Reshaping a nanobody against ribosomal protein bL17

The starting design is a 124-residue nanobody that sits across helices, strands and loops of bL17, a protein of the bacterial large ribosomal subunit. Every structure and outcome here is a prediction from a structural model, plausible but untested by experiment.

Target: MKHGLKQRKLNRTSSHRLALLKNLSISLIKHETITTTTEKAKELRPFIEKLITKAKSDNLSNRKYILSKLFNNKEACQKLFSEISVQQKDRNGGYTRIIKKGNRFGDFAHTSIIQFVK

Starting nanobody: EVQLVESGGGVVQPGRSLRLSCAASGFTISDNSMHWVRQAPGKGLEWIGYIYGIGLTEYNPSLKSLVTISRDDSTNTLYLQMNSLRAEDTAIYYCAKSSPTFLGPMAPGDAEYWGKGTLVTVSS

Modelled complex:
Amino acid sequence: MKHGLKQRKLNRTSSHRLALLKNLSISLIKHETITTTTEKAKELRPFIEKLITKAKSDNLSNRKYILSKLFNNKEACQKLFSEISVQQKDRNGGYTRIIKKGNRFGDFAHTSIIQFVK
Amino acid sequence: EVQLVESGGGVVQPGRSLRLSCAASGFTISDNSMHWVRQAPGKGLEWIGYIYGIGLTEYNPSLKSLVTISRDDSTNTLYLQMNSLRAEDTAIYYCAKSSPTFLGPMAPGDAEYWGKGTLVTVSS
């Protein structure tokens, strides 16, 4: 049985964290490279890679799933299906790489670049 | 031409609240990462937090309980609400715009444009 504090923490951070991942995904799809904290880049990787894998099969179910994960952003969804998934056709995962940048802004969180391979 | 103009600074007593404004022109703030940064006398720049996307914010953990960043997209204005101010919060407060692809704590070199800053003095 889950702890009450852990469950409460997960509910609040889950909702905010999911919203962040959706926004980061839209930005990554749009620009194909973004910089964020290393922690967020590591969380974004499995999230975006699942979307890419689903986008390899263009059907109504997968479009609905991807739209729900991208705040119904049609432009990001279309780019994922028509460009990004096609570029990744021959890969079975490993669609992204993370490059650590280091952080000079005090002892604050480290940043990394996350981008699509190729 | 991109411009960022901060306002709302001044002298305030400890324990009080203050809201700073940053009027942006030459770009749409909702399409960009917008940051607040401060510099205390004799110290380096300290990143406060940012707002991006549909209004999502992240903050420097040491300041999270004291600050709230918001924006008004209809007036293209960024805000910093500060509560329970302390003498150590005395600083010049800047707004800054980073690249739309930069979604994290900002170092000075990550900013594309800086405001002029507004001075906040917390003094009894």

Numbering runs sequentially along each chain, not by an antibody scheme. The nanobody's CDR2 loop lies against target His16, Ala19, Leu20, Asn23 and Phe71, and its Glu58 forms a salt bridge with target Lys40. In CDR3, Thr101 and Leu103 hydrogen-bond backbone to backbone with target Thr35, on a strand. Framework and later CDR3 residues cover target Phe105 and Phe108. Residues belong to the nanobody unless marked as the target's.

Round 1: What do I54T in CDR2 and F102V in CDR3 do?

Result: The modelled interface improves, and the pair is kept. Like isoleucine, Thr54 touches target Phe71, but it adds backbone and side-chain hydrogen bonds to target Asn23. A hydroxyl suits that amide, and the gain may outweigh Val102 largely letting go of target Thr35.

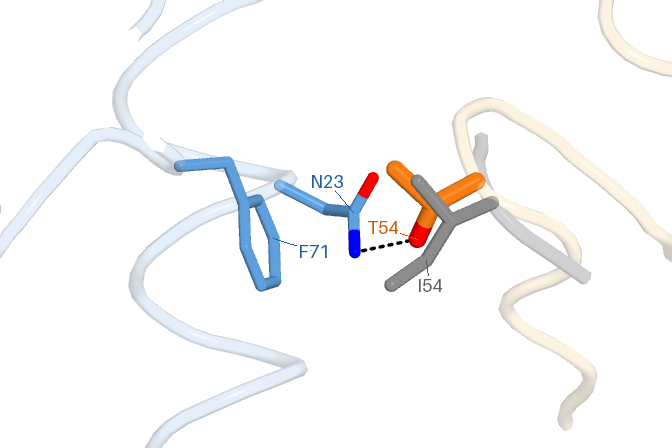
I54T beside target Asn23 and Phe71, with the old side chain gray, the new one orange and target residues blue. Throughout, dashed lines are the polar contacts of just the one model drawn; the discussion ignores those that don't recur across predictions.

Round 2: How does CDR3 take T101R, L103F, M106F and A107W?

Result: The predicted effect is strongly negative, so the running best stands. The variant cannot be placed reliably. Four larger side chains may crowd the loop that pairs with target Thr35, but no contacts are available to confirm it.

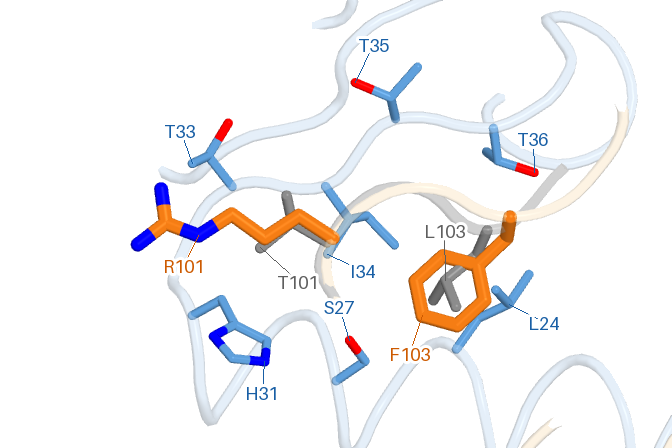
L103F and T101R near target Leu24, His31, Ile34 and Thr35.

Round 3: What about T54K, T101G, L103I and A107D?

Result: This set comes out far behind in the prediction and is dropped. Lys54 lacks threonine's side-chain bond to target Asn23, and Gly101 gives up contact with target His31 and Ile34. Pro100 also loses a backbone bond to target Ser27. A new salt bridge from Asp107 to target Lys101 apparently cannot compensate.

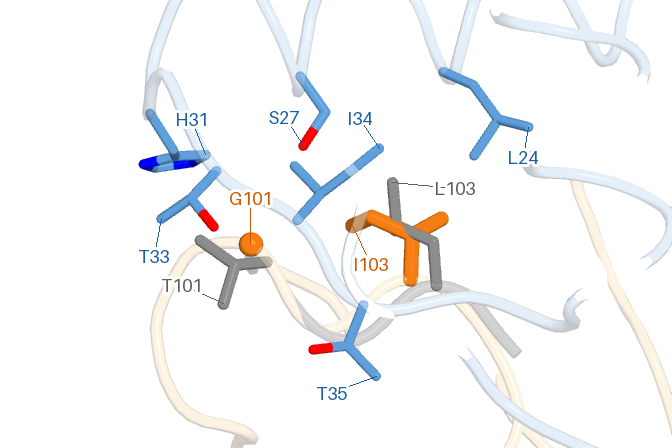
L103I and T101G with target Leu24, His31, Ile34 and Thr35.

Round 4: What follows from G104H and P108E in CDR3?

Result: The predicted effect is positive, giving a new running best. Where glycine only grazes target Thr35, His104 rests against target Thr35, Thr36 and Thr111, and Leu103 now reaches target Ile34. Filling this space plausibly helps. Position 108 and Leu45 release target Phe105, while Ala107 picks it up.

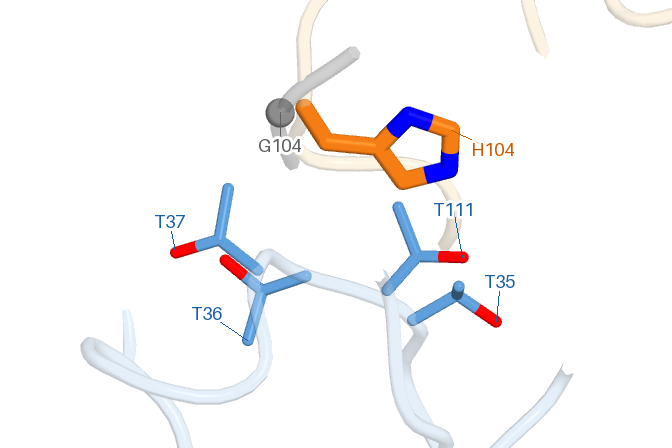
G104H among target Thr35, Thr36, Thr37 and Thr111.

Round 5: How do P100G and T101M fare?

Result: The modelled interface deteriorates sharply, and neither is kept. Both original residues lean on target His31, whereas the variant has no dependable placement. Trading rigid proline for flexible glycine may loosen CDR3.

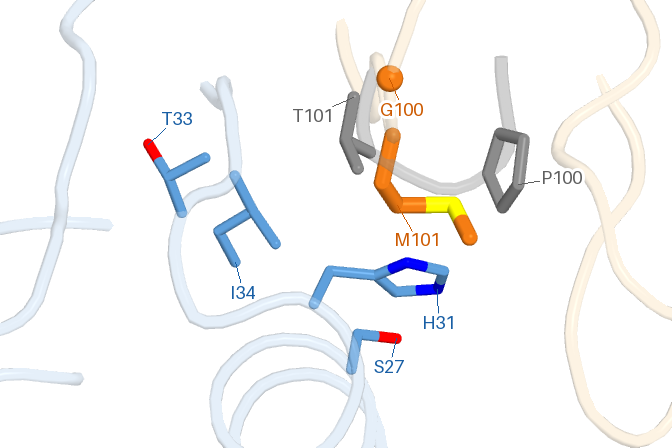
T101M and P100G near target Ser27, His31, Thr33 and Ile34.

Round 6: What happens with G53T, L56I, P100L and T101V?

Result: They fall far behind in the prediction and are discarded. The mutations alter both CDR2's contact with the target helix and CDR3's with target His31. With the resulting arrangement uncertain, none can be singled out.

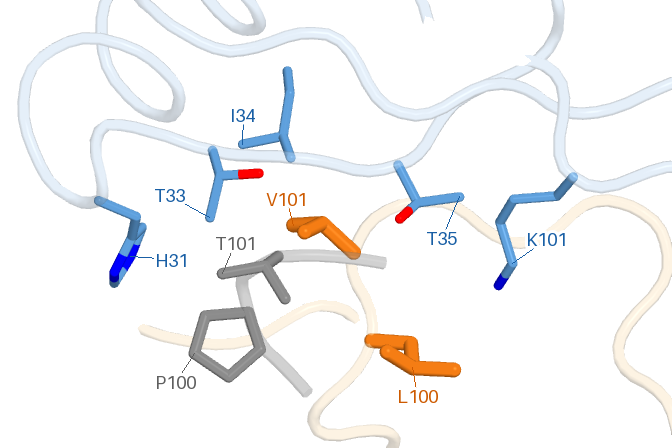
T101V and P100L laid onto the earlier design's pose, near target His31, Ile34 and Thr35.

Round 7: Where do T54V and T101R lead?

Result: The predicted effect is negative, leaving the running best unchanged. Arg101 preserves threonine's contacts. Val54 resembles threonine in shape but has no hydroxyl for target Asn23, a likely cost, and Leu56 shifts from target Leu20 to Asn23.

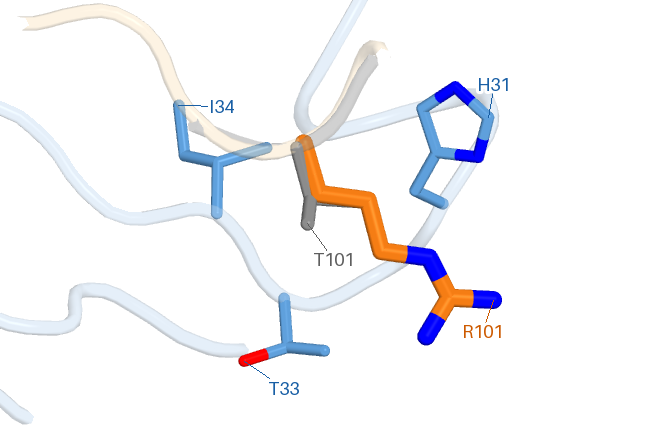
T101R beside target His31, Thr33 and Ile34.

Round 8: What do two leucines, T54L and A107L, bring?

Result: The modelled interface deteriorates, so both are set aside. Leu54 loses both hydrogen bonds to target Asn23 and the contact with target Phe71. Leu107, though larger than alanine, merely brushes target Phe105. Extra hydrophobic bulk seems a poor substitute for fit.

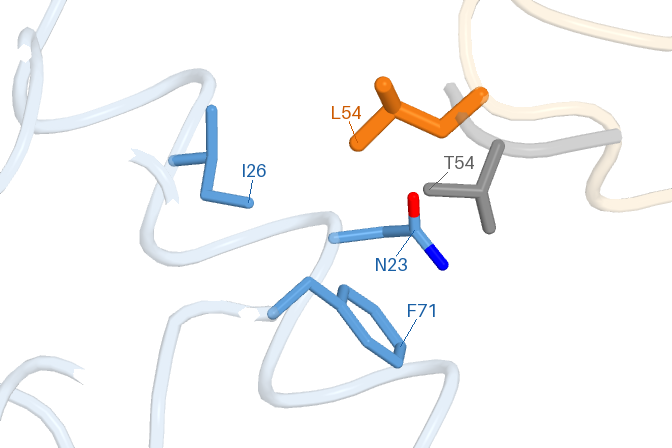
T54L with target Asn23, Ile26 and Phe71.

Round 9: And two glycines, L56G and A107G?

Result: The pair comes out behind in the prediction and is dropped. Removing the Leu56 side chain uncovers target His16, Ala19 and Leu20, and Gly107 scarcely reaches target Phe105. Thr54 also loses its backbone bond to target Asn23 and its contact with target Phe71, suggesting that Leu56 helps seat CDR2.

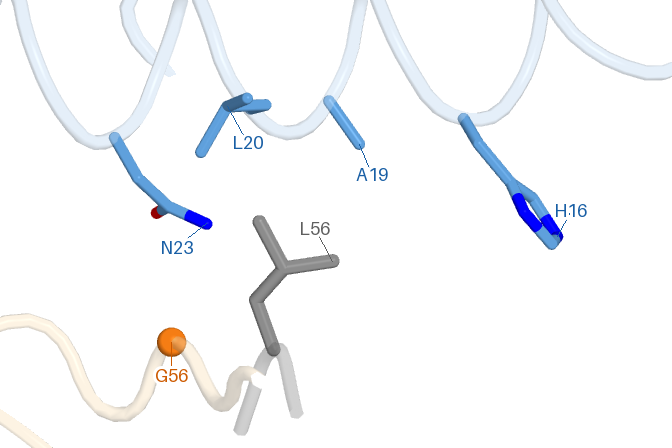
L56G facing target His16, Ala19, Leu20 and Asn23.

Round 10: What is the effect of T54G and H104G?

Result: It is negative in the prediction, and the running best holds. Gly54 makes no lasting target contact, and Gly104 forfeits histidine's fit against the target threonines. These losses appear to outweigh gains such as a salt bridge from Asp110 to target Lys101.

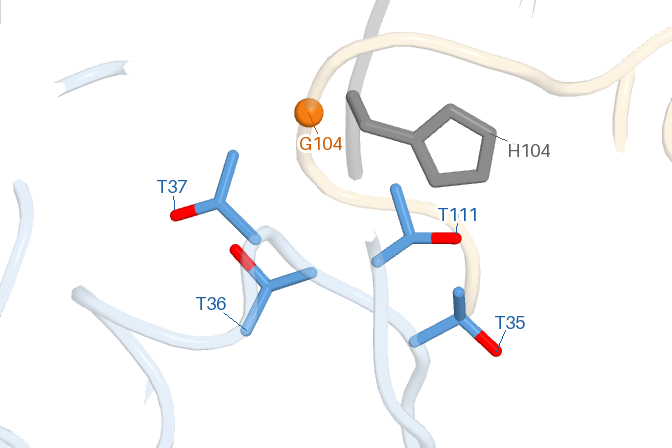
H104G near target Thr35, Thr36, Thr37 and Thr111.

Round 11: How does the design respond to L56I and T101G?

Result: Its modelled interface deteriorates, and neither mutation stays. Ile56 keeps target Ala19 but exchanges target His16 and Leu20 for Asn23. Gly101 retains the backbone bond to target Thr35 while losing target His31 and Ile34, so side-chain coverage probably matters alongside backbone pairing.

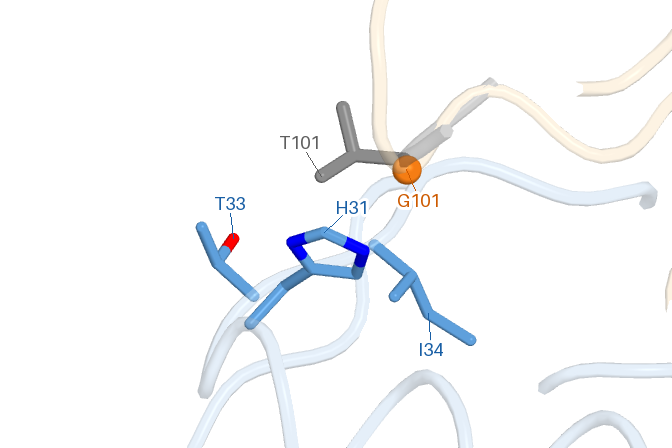
T101G beside target His31, Thr33 and Ile34.

Round 12: What comes of L56W with L103T?

Result: The predicted effect is heavily negative, and both leucines remain. No trustworthy arrangement emerges. Tryptophan could be too bulky against the target helix, or threonine too short to span target Leu24 and Ile34, but both ideas are conjecture.

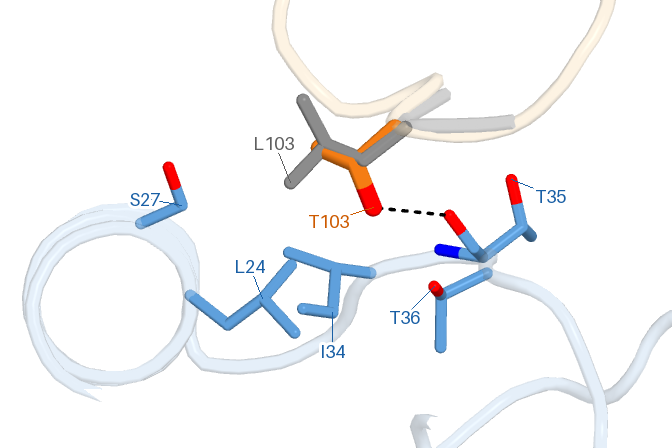
L103T with target Leu24, Ser27, Ile34, Thr35 and Thr36.

Round 13: What do the CDR3 charge changes A107R and D110N do?

Result: They come out ahead in the prediction and join the running best. Position 107 moves from target Phe105 to target Arg104, while position 110 still has no stable partner. Tyr52 gains target Leu20, and Trp47 and Pro105 leave target Phe108. These contacts do not readily explain the gain.

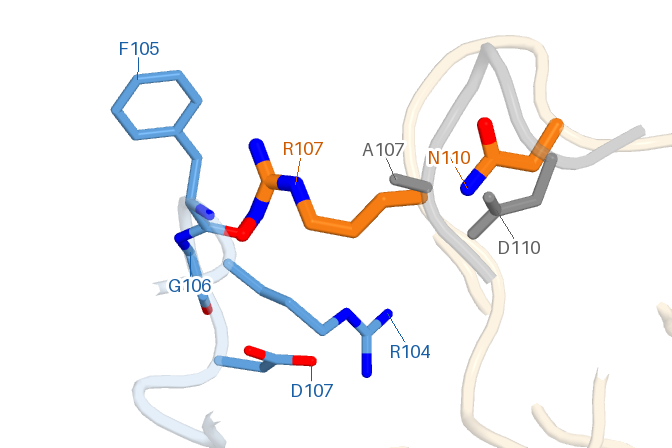
A107R and D110N near target Arg104, Phe105, Gly106 and Asp107.

Round 14: How do V102F, L103H, H104A and E108P work out?

Result: The modelled interface improves, and all four carry forward. His103 keeps leucine's contacts and adds a hydrogen bond to target Ser27, so its polar ring seems suited to this partly hydrophobic spot. Phe102 regains target Thr35, Ala104 retains only target Thr36, and Pro108 has no steady partner. The credit cannot be divided among them.

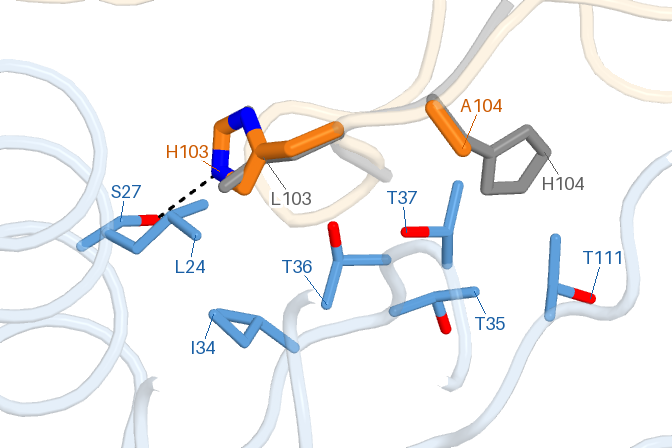
L103H and H104A with target Leu24, Ser27, Ile34, Thr35 and Thr36.

Round 15: What if CDR2 receives Y50N, L56K, T57S and E58M?

Result: The variant lands far behind in the prediction and is discarded. Its position on the target is unresolved. Methionine cannot replace Glu58's salt bridge to target Lys40, and Lys56 brings charge to a largely nonpolar contact, either of which might contribute.

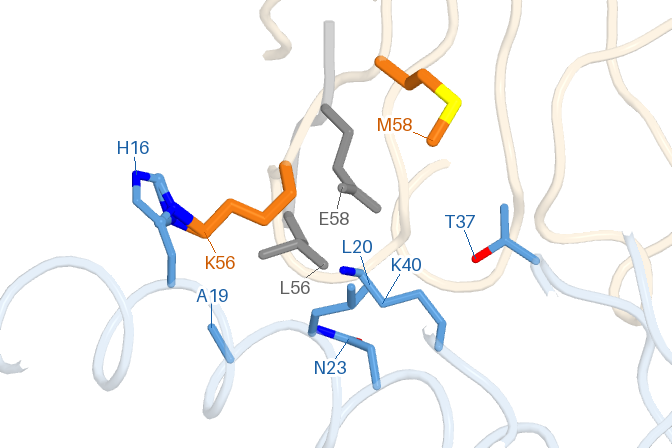
L56K and E58M near target His16, Ala19, Leu20 and Lys40.

Round 16: What changes with G53L and T101A?

Result: The predicted effect is negative, so neither is adopted. Leu53, like glycine, only skims target Asn23, and Ala101 keeps threonine's partners. New hydrogen bonds even appear elsewhere, leaving the decline unexplained by the contacts.

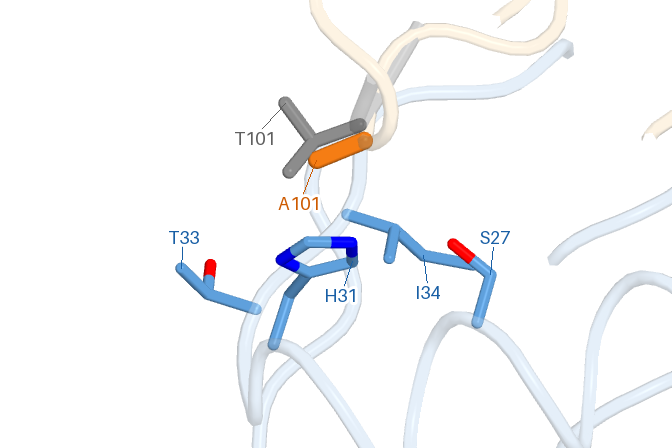
T101A beside target Ser27, His31, Thr33 and Ile34.

The overall best is the design from round 14, far ahead of the start in the prediction and with a confidently modelled interface. It carries I54T, L103H, G104A, A107R and D110N, with Phe102 and Pro108 back as they began.

Final nanobody: EVQLVESGGGVVQPGRSLRLSCAASGFTISDNSMHWVRQAPGKGLEWIGYIYGTGLTEYNPSLKSLVTISRDDSTNTLYLQMNSLRAEDTAIYYCAKSSPTFHAPMRPGNAEYWGKGTLVTVSS

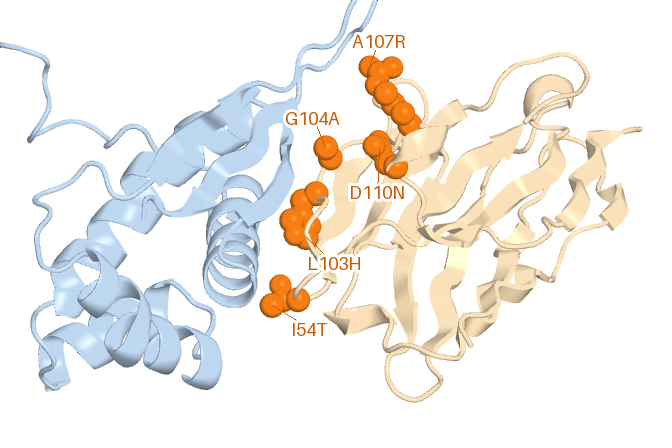
The final complex, with the target pale blue, the nanobody pale orange and side chains that differ from the start as orange spheres.

Against bL17, the predictions favor two anchors. In CDR2, they favor a small hydrogen-bonding threonine at 54 for target Asn23, leucine at 56 across target His16, Ala19 and Leu20, and an acidic residue at 58 opposite target Lys40. Tyr52's packing and Thr57's backbone bond complete this side.

In CDR3, they favor backbone pairing from positions 101 and 103 to target Thr35. Threonine at 101 covers target His31 and Ile34, while histidine at 103 both fits against target Leu24 and bonds to target Ser27. Phe102 and a side chain at 104, even a small one, add contact along the target strand.

The predictions disfavor glycine at these contact positions, loss of the hydroxyl at 54, and several bulky CDR3 mutations at once. Every variant replacing Leu56 or Thr101 falls behind, though always alongside other mutations, so keeping both is the cautious choice.